The target is the FAD assembly factor SdhE from Bacteria, and the binder is a nanobody of 114 residues. Residues are numbered sequentially along each chain as shown.

Target sequence: MDILRKKLLFRSSHRGTKEMDILLGTFFKDNYDLLNEKELLEFKLLLMITDKALSDWLIMGKNAPEIDNIEISKRLKEYVIKRALKN

Starting binder sequence: QVQLQESGGGLVQAGGSLRLSCAASGSISSVSIMGWYRQAPGKQREFVAISLDSTPIYAGSVKGRFTISRDNAKNTVYLQMNSLEPEDTAVYYCNVQTVRGEYWGQGTQVTVSA

The site posed a mixed chemical problem. Its center was a greasy helical strip made of the target's Leu41, Leu45 and Met48, with Leu40 close by. Charged residues crowded around it: Glu37, Glu42 and Glu66 were acidic, while Lys7, Lys38 and Lys44 were basic. A binder therefore had to cover the nonpolar strip and also place polar or charged groups where they matched their neighbors. In the starting design, binder residues Val31, Ile33, Ile50, Leu52 and Ile57 addressed the strip, Asp53 formed a salt bridge with Lys38, and Gln97 hydrogen-bonded to Lys44. The structures and the outcomes reported here are both computed, judged at the modelled interface, and none has been measured.

## Round 1: I33G

Ile33, in CDR1 of the binder, packed against target residues Leu41 and Leu45. I33G was classified, by prediction, as affinity-reducing, and the parent sequence was kept. No reliable placement was obtained for Gly33, so its contacts are unknown. Glycine has no side chain to cover the two leucines, which probably left the strip exposed.

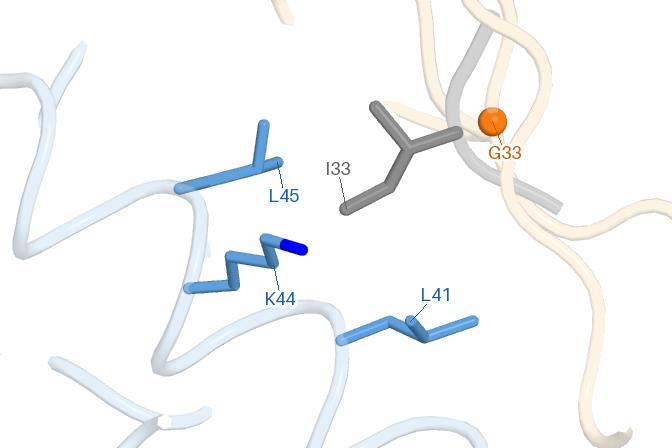
Close-up of I33G laid onto the earlier pose, with the old side chain in gray, the new residue in orange and target residues Leu41, Lys44 and Leu45 in blue. Throughout, dashed lines are the polar contacts of just the one model drawn; a bond that most other predictions lack is treated as absent in the text.

## Round 2: L52I/V99G

Leu52 in CDR2 packed on Leu41, Glu42 and Leu45, and Val99 in CDR3 packed on Glu37 and Leu40. The binder bearing L52I/V99G was predicted to stick to the target worse than the parent sequence, which stayed in place. The new contacts could not be modelled with confidence. Loss of the valine side chain may have contributed, but the two substitutions were not separated.

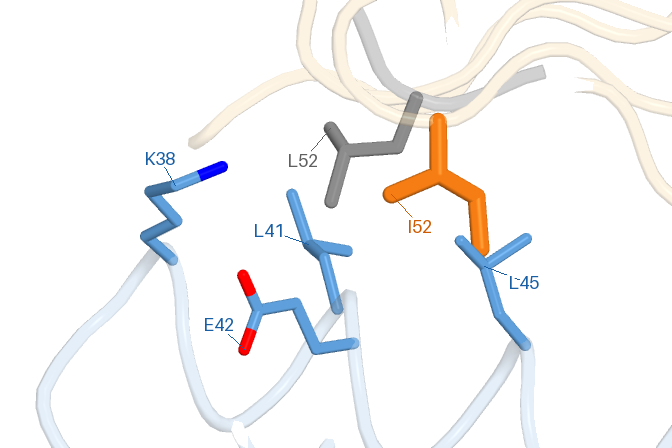
Close-up of L52I laid onto the earlier pose, with target residues Lys38, Leu41, Glu42 and Leu45.

## Round 3: I33R/I57T

Ile33 packed on Leu41 and Leu45, and Ile57 in CDR2 packed on Leu45. The model said that I33R/I57T left the interface with the target intact overall, and the parent sequence was retained. The binder shifted in its predicted pose. Arg33 kept only Leu45, while Thr57 packed on Pro65 and Asn69 and hydrogen-bonded to Asn69. Phe47, Ile50 and Leu52 each lost a nonpolar contact, and Asp53 came near the like-charged Glu42 and Glu71. The new polar contacts possibly offset these losses.

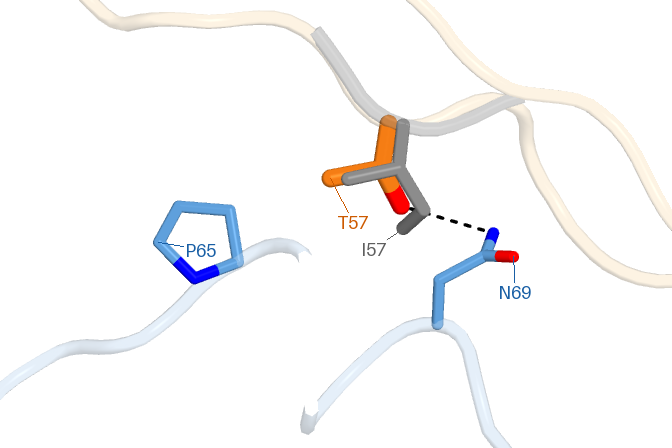
Close-up of I57T with the old binder laid onto the new pose, showing target residues Pro65 and Asn69.

## Round 4: D53E

Asp53 in CDR2 formed a salt bridge with the target's Lys38. With D53E, the binder likely ranked below the parent sequence, which was carried on. No trustworthy pose showed where Glu53 went. The negative charge was preserved, so the longer side chain may simply have suited this position less well.

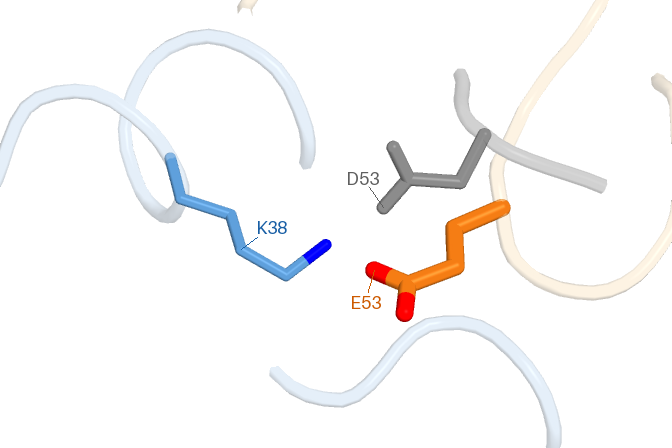
Close-up of D53E laid onto the earlier pose, with target residue Lys38.

## Round 5: S29A/L52M/T55S

Ser29 in CDR1 made only glancing contact with Glu37. Leu52 packed on Leu41, Glu42 and Leu45, and Thr55 in CDR2 packed on Asn69. S29A/L52M/T55S was predicted to be unfavorable for binding, and the parent sequence remained unchanged. The modelled placement was too uncertain to assign new contacts, and the result could not be traced to any one of the three substitutions.

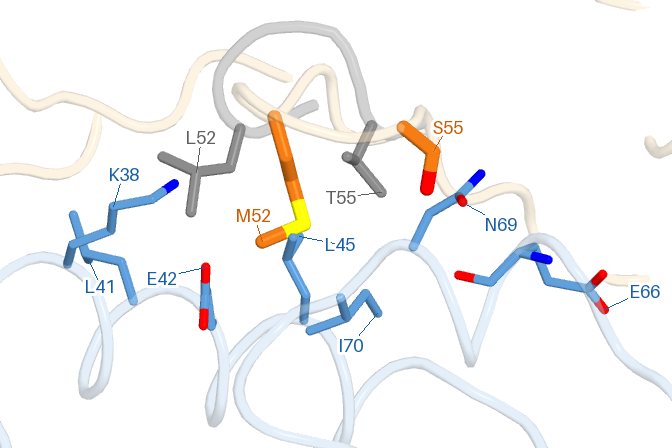
Close-up of L52M and T55S laid onto the earlier pose, with target residues Lys38, Leu41, Glu42, Leu45, Glu66, Asn69 and Ile70.

## Round 6: I50W

Ile50 in CDR2 packed on Leu45 and Met48. The I50W variant was predicted to show much stronger binding than the parent sequence, and it became the new parent. Trp50 kept both contacts and added Lys44. Its larger, mostly nonpolar surface probably covered more of the helix.

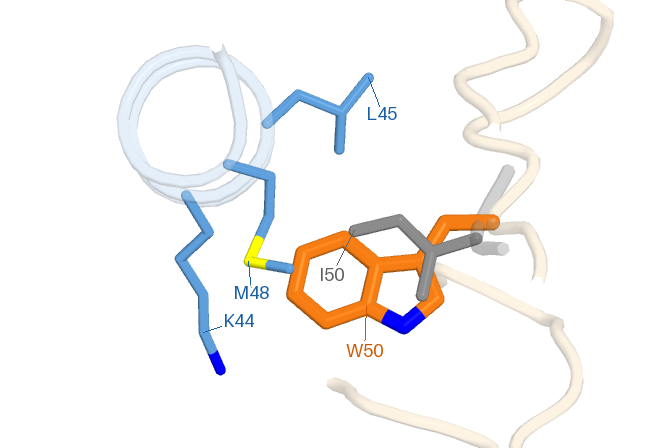
Close-up of I50W with target residues Lys44, Leu45 and Met48.

## Round 7: V31I/R100T

In the Trp50 parent, Val31 of CDR1 packed on Lys38, while Arg100 in CDR3 had no steady contact with the target. V31I/R100T was classified computationally as strongly affinity-reducing, so the Trp50 parent was kept. Neither new residue could be placed reliably. The contacts do not explain the size of the drop, and the pair was not separated here.

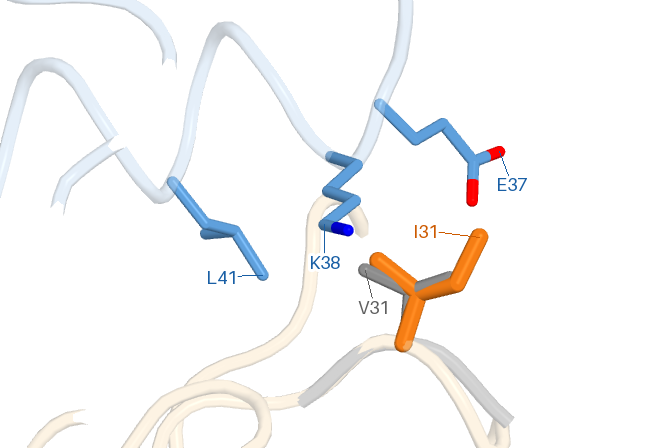
Close-up of V31I laid onto the earlier pose, with target residues Glu37, Lys38 and Leu41.

## Round 8: T55S/I57Y/V99T

Thr55 packed on Asn69, Ile57 on Leu45 and Met48, and Val99 on Glu37 and Leu40. The binder bearing T55S/I57Y/V99T was predicted to stick to the target much worse than the parent sequence, which was retained. Ser55 hydrogen-bonded to the backbone of Asn69. Thr99 packed on Leu4, Glu37 and Leu41 and hydrogen-bonded to Glu37. Tyr57 moved to Ile49 and Glu66, giving up Leu45 and Met48. That loss of nonpolar contact may have outweighed the gains, although the three changes were made together.

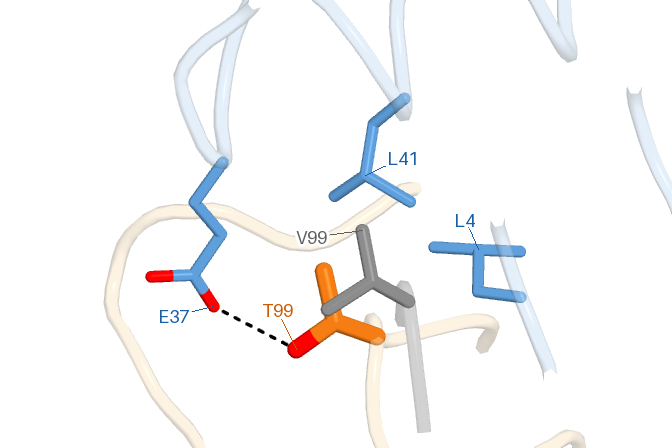
Close-up of V99T with the old binder laid onto the new pose, showing target residues Leu4, Glu37 and Leu41.

## Round 9: Q97E

Gln97 in CDR3 hydrogen-bonded to Lys44. The model said that Q97E weakened the interface with the target, and the Trp50 parent stayed in place. Yet Glu97 formed salt bridges with both Lys7 and Lys44 and also packed on Lys44. These contacts suit a negative charge, so they do not explain the poorer result.

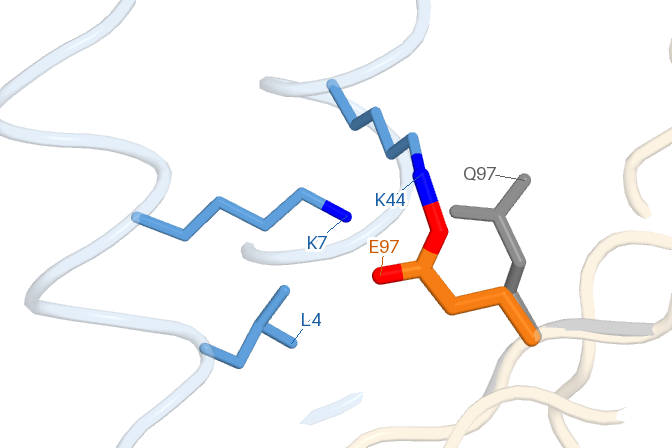
Close-up of Q97E with the old binder laid onto the new pose, showing target residues Leu4, Lys7 and Lys44.

## Round 10: W50L/P56K/I57L

Trp50 packed on Lys44, Leu45 and Met48, Ile57 packed on Leu45 and Met48, and Pro56 in CDR2 had no steady contact. With W50L/P56K/I57L, the binder likely ranked above the parent sequence and replaced it. Leu50 kept Leu45 and Met48, and Lys56 still lacked a steady contact. Leu57 packed on Met48, Ile49 and Glu66. Asp53 now also packed on Lys38, and Thr55 exchanged its packing on Asn69 for a hydrogen bond to that residue's backbone. The two leucines may have shared the nonpolar surface well, but no single substitution could be credited.

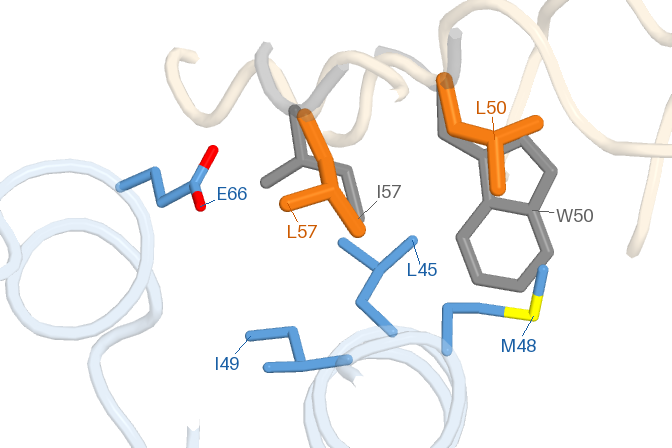
Close-up of W50L and I57L with the old binder laid onto the new pose, showing target residues Leu45, Met48, Ile49 and Glu66.

## Round 11: S32Y/L52I/T55Q

Ser32 in CDR1 lightly brushed Leu41, and Leu52 packed on Leu41, Glu42 and Leu45. Thr55 hydrogen-bonded to the backbone of Asn69 and packed on Ile70. S32Y/L52I/T55Q was predicted to be neutral for binding, and the parent sequence was kept. Tyr32 added little, and Ile52 preserved all three of the leucine's contacts. Gln55 switched to Glu42 and Glu71, hydrogen-bonding to both, while Asp53 lost its packing on Lys38. The exchange of polar contacts was probably close to even.

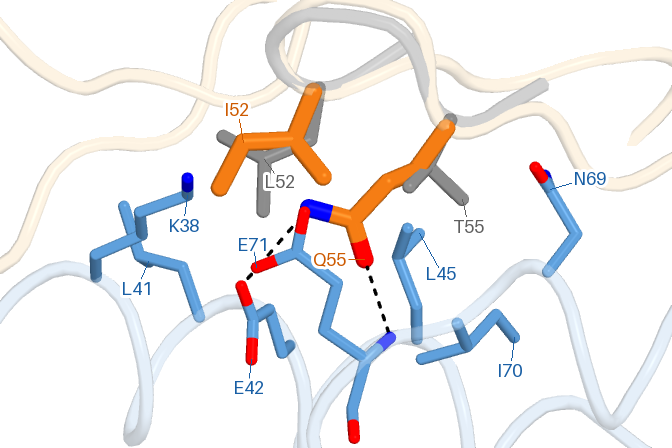
Close-up of L52I and T55Q with target residues Lys38, Leu41, Glu42, Leu45, Asn69, Ile70 and Glu71.

## Round 12: T55F/L57I/T98I

Thr55 hydrogen-bonded to the Asn69 backbone and packed on Ile70. Leu57 packed on Met48, Ile49 and Glu66, and Thr98 in CDR3 only grazed Leu41. The T55F/L57I/T98I variant was predicted to show binding on par with the parent sequence, which was retained. Phe55 packed on Leu45 and Ile70, Ile57 on Leu45, Met48 and Ile49, and Ile98 still only grazed Leu41. The salt bridge between binder Lys63 and target Glu66 was lost. Added nonpolar contact may have compensated for lost polar ones.

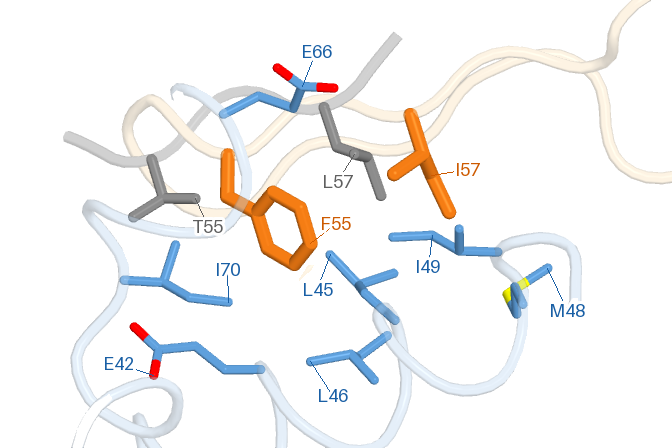
Close-up of T55F and L57I with target residues Glu42, Leu45, Leu46, Met48, Ile49, Glu66 and Ile70.

## Round 13: L52N

Leu52 packed on Leu41, Glu42 and Leu45. L52N was classified, again by prediction, as affinity-reducing, and the parent sequence was carried on. Asn52 kept only Leu45. Its polar side chain was probably a poor substitute for leucine against the nonpolar strip.

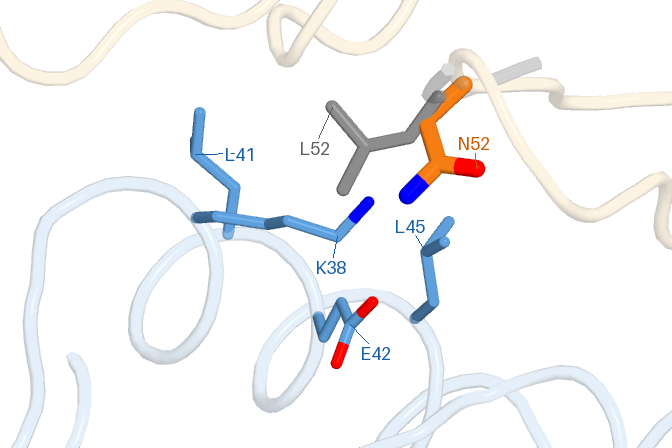
Close-up of L52N with target residues Lys38, Leu41, Glu42 and Leu45.

## Round 14: V31I

Val31 packed on Glu37 and Lys38. The binder bearing V31I was predicted to stick to the target as well as the parent sequence, which was left unchanged. Ile31 touched the same two residues. The substitution added only a little nonpolar bulk, which fits the flat result.

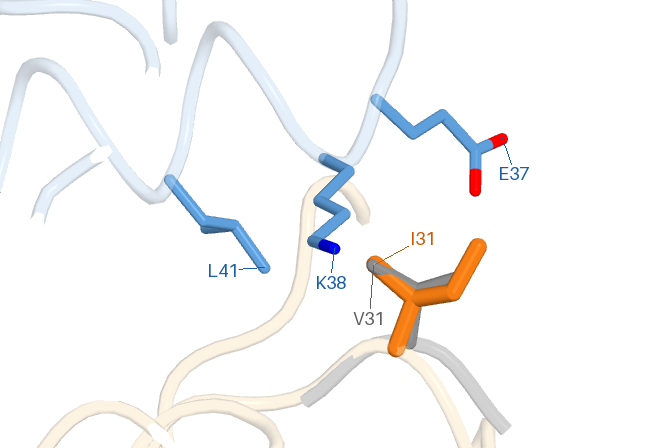
Close-up of V31I with target residues Glu37, Lys38 and Leu41.

## Round 15: I33F/L57I

Ile33 packed on Leu41 and Leu45, and Leu57 on Met48, Ile49 and Glu66. The model said that I33F/L57I greatly weakened the interface with the target, and the parent sequence was kept. No dependable pose was available for either new residue. The bulkier Phe33 may have fitted poorly, but the pair left this unproven.

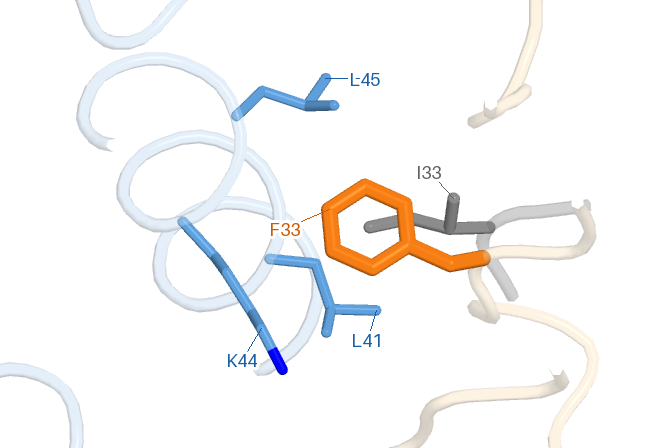
Close-up of I33F with target residues Leu41, Lys44 and Leu45.

## Round 16: V31I/Q97E

Val31 packed on Glu37 and Lys38, and Gln97 both hydrogen-bonded to and packed on Lys44. With V31I/Q97E, the binder likely ranked above the parent sequence and became the new parent. Ile31 kept its contacts, Glu97 formed salt bridges with Lys7 and Lys44, and Leu57 gained packing on Leu45. Since V31I alone had been neutral in this same background, the gain probably depended on Glu97's charge, although Q97E was not tested alone here.

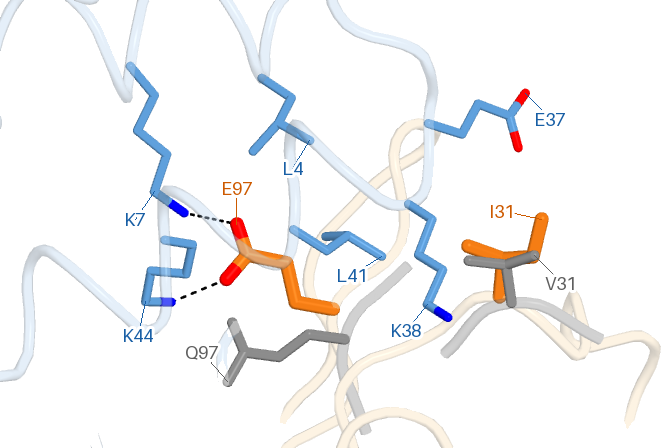
Close-up of V31I and Q97E with target residues Leu4, Lys7, Glu37, Lys38, Leu41 and Lys44.

## Round 17: L50Y

Leu50 packed on Leu45 and Met48. L50Y was predicted to be strongly unfavorable for binding, and the parent sequence stayed in place. Tyr50 touched Lys44, Leu45 and Met48, the same residues that Trp50 had reached earlier, so its own contacts do not explain the drop. Leu57, however, lost Leu45 and Ile49, which suggests that the larger polar ring disturbed nearby packing.

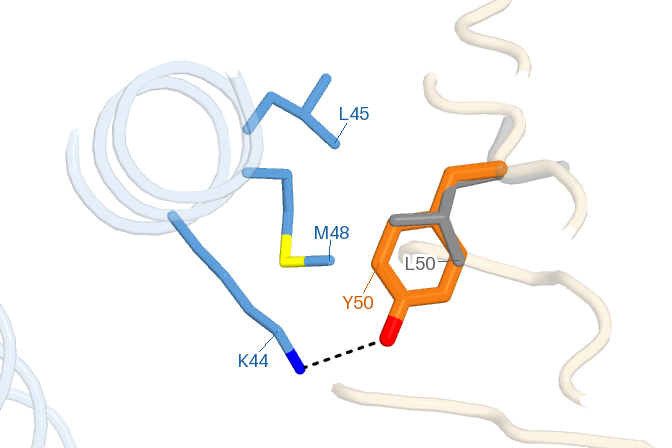
Close-up of L50Y with target residues Lys44, Leu45 and Met48.

## Round 18: D53P

Asp53 formed a salt bridge with Lys38. The D53P variant was predicted to show weaker binding than the parent sequence, which was retained. Pro53 had no steady contact, and Thr55 lost its hydrogen bond to the Asn69 backbone. Proline carries no charge to pair with the lysine, a likely reason for the decline.

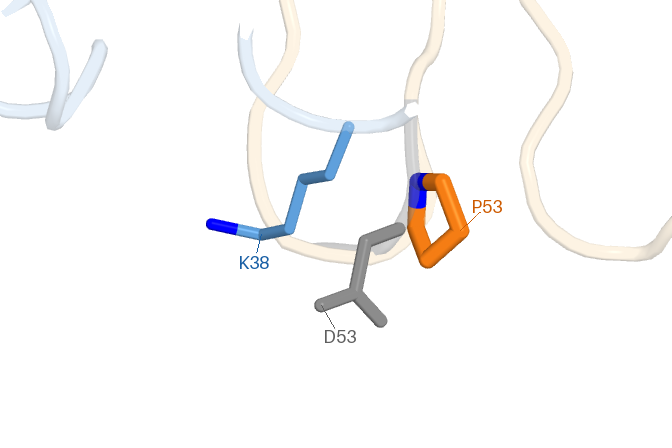
Close-up of D53P with target residue Lys38.

## Round 19: L57M/E97Y/V99N

Leu57 packed on Leu45 and Ile49, Glu97 formed salt bridges with Lys7 and Lys44, and Val99 packed on Leu4 and Glu37. L57M/E97Y/V99N was classified computationally as affinity-reducing, and the parent sequence was kept. Met57 held the same contacts. Tyr97 packed on Leu4, Leu41 and Lys44 but formed no salt bridge, and Asn99 kept only Glu37. Losing the negative charge beside two lysines may have mattered, though the three changes came together.

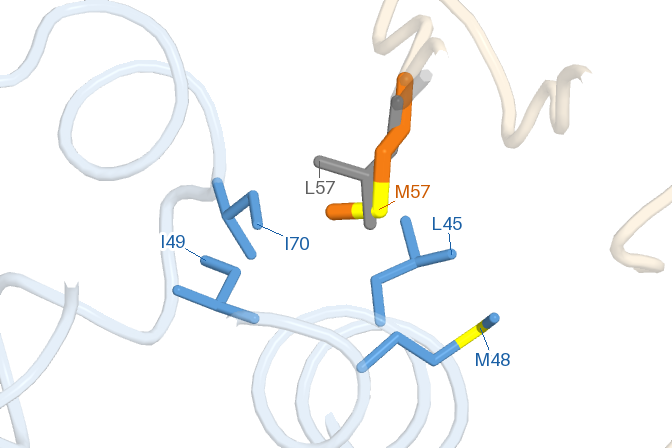
Close-up of L57M with target residues Leu45, Met48, Ile49 and Ile70.

## The resulting design and what the site favored

The best design overall was the one from round 16. It differed from the start by V31I, I50L, P56K, I57L and Q97E, and it was predicted to bind far better, with moderate confidence in its interface.

Final binder sequence: QVQLQESGGGLVQAGGSLRLSCAASGSISSISIMGWYRQAPGKQREFVALSLDSTKLYAGSVKGRFTISRDNAKNTVYLQMNSLEPEDTAVYYCNVETVRGEYWGQGTQVTVSA

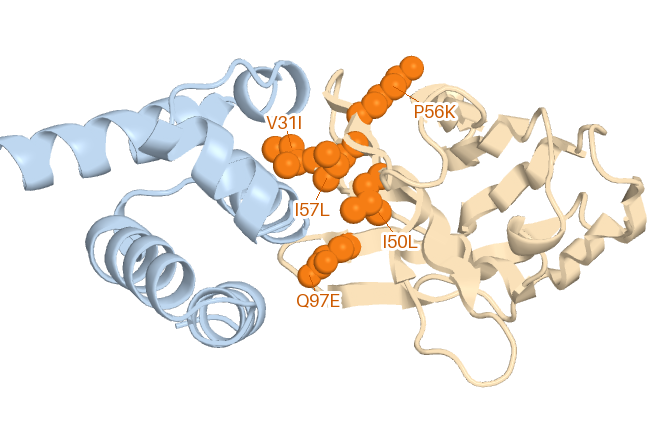
The whole final complex, with the target in pale blue, the binder in pale orange and the side chains that differ from the start shown as orange spheres.

The predictions favored a binder that covered Leu41, Leu45 and Met48 with compact nonpolar side chains and met the surrounding charges with opposite ones. Position 52 favored leucine. Asparagine was worse on its own, while isoleucine kept the contacts in a neutral combination. At position 50, tryptophan improved the original background and leucine belonged to a better combination later, whereas tyrosine was strongly disfavored in the final one. Isoleucine at position 33 was the safest choice, since glycine was worse and neither arginine nor phenylalanine appeared in an improved design. Leucine at position 57 was part of an improvement, but its own effect was never isolated.

Among the charged positions, Asp53 was the clearest requirement: both glutamate and proline were worse, so charge alone was not enough. Glutamate at position 97 suited Lys7 and Lys44 in the final background but was worse in the Trp50 one, so its value depended on context. Position 31 accepted valine or isoleucine equally when tested alone. Position 55 tolerated glutamine or phenylalanine within neutral combinations. Valine at position 99 was never bettered, although its replacements were always tested alongside other changes.

The predictions therefore advised against removing nonpolar cover at positions 33 and 52, against giving up or lengthening Asp53, and against assuming that more contacts or an added salt bridge would always help.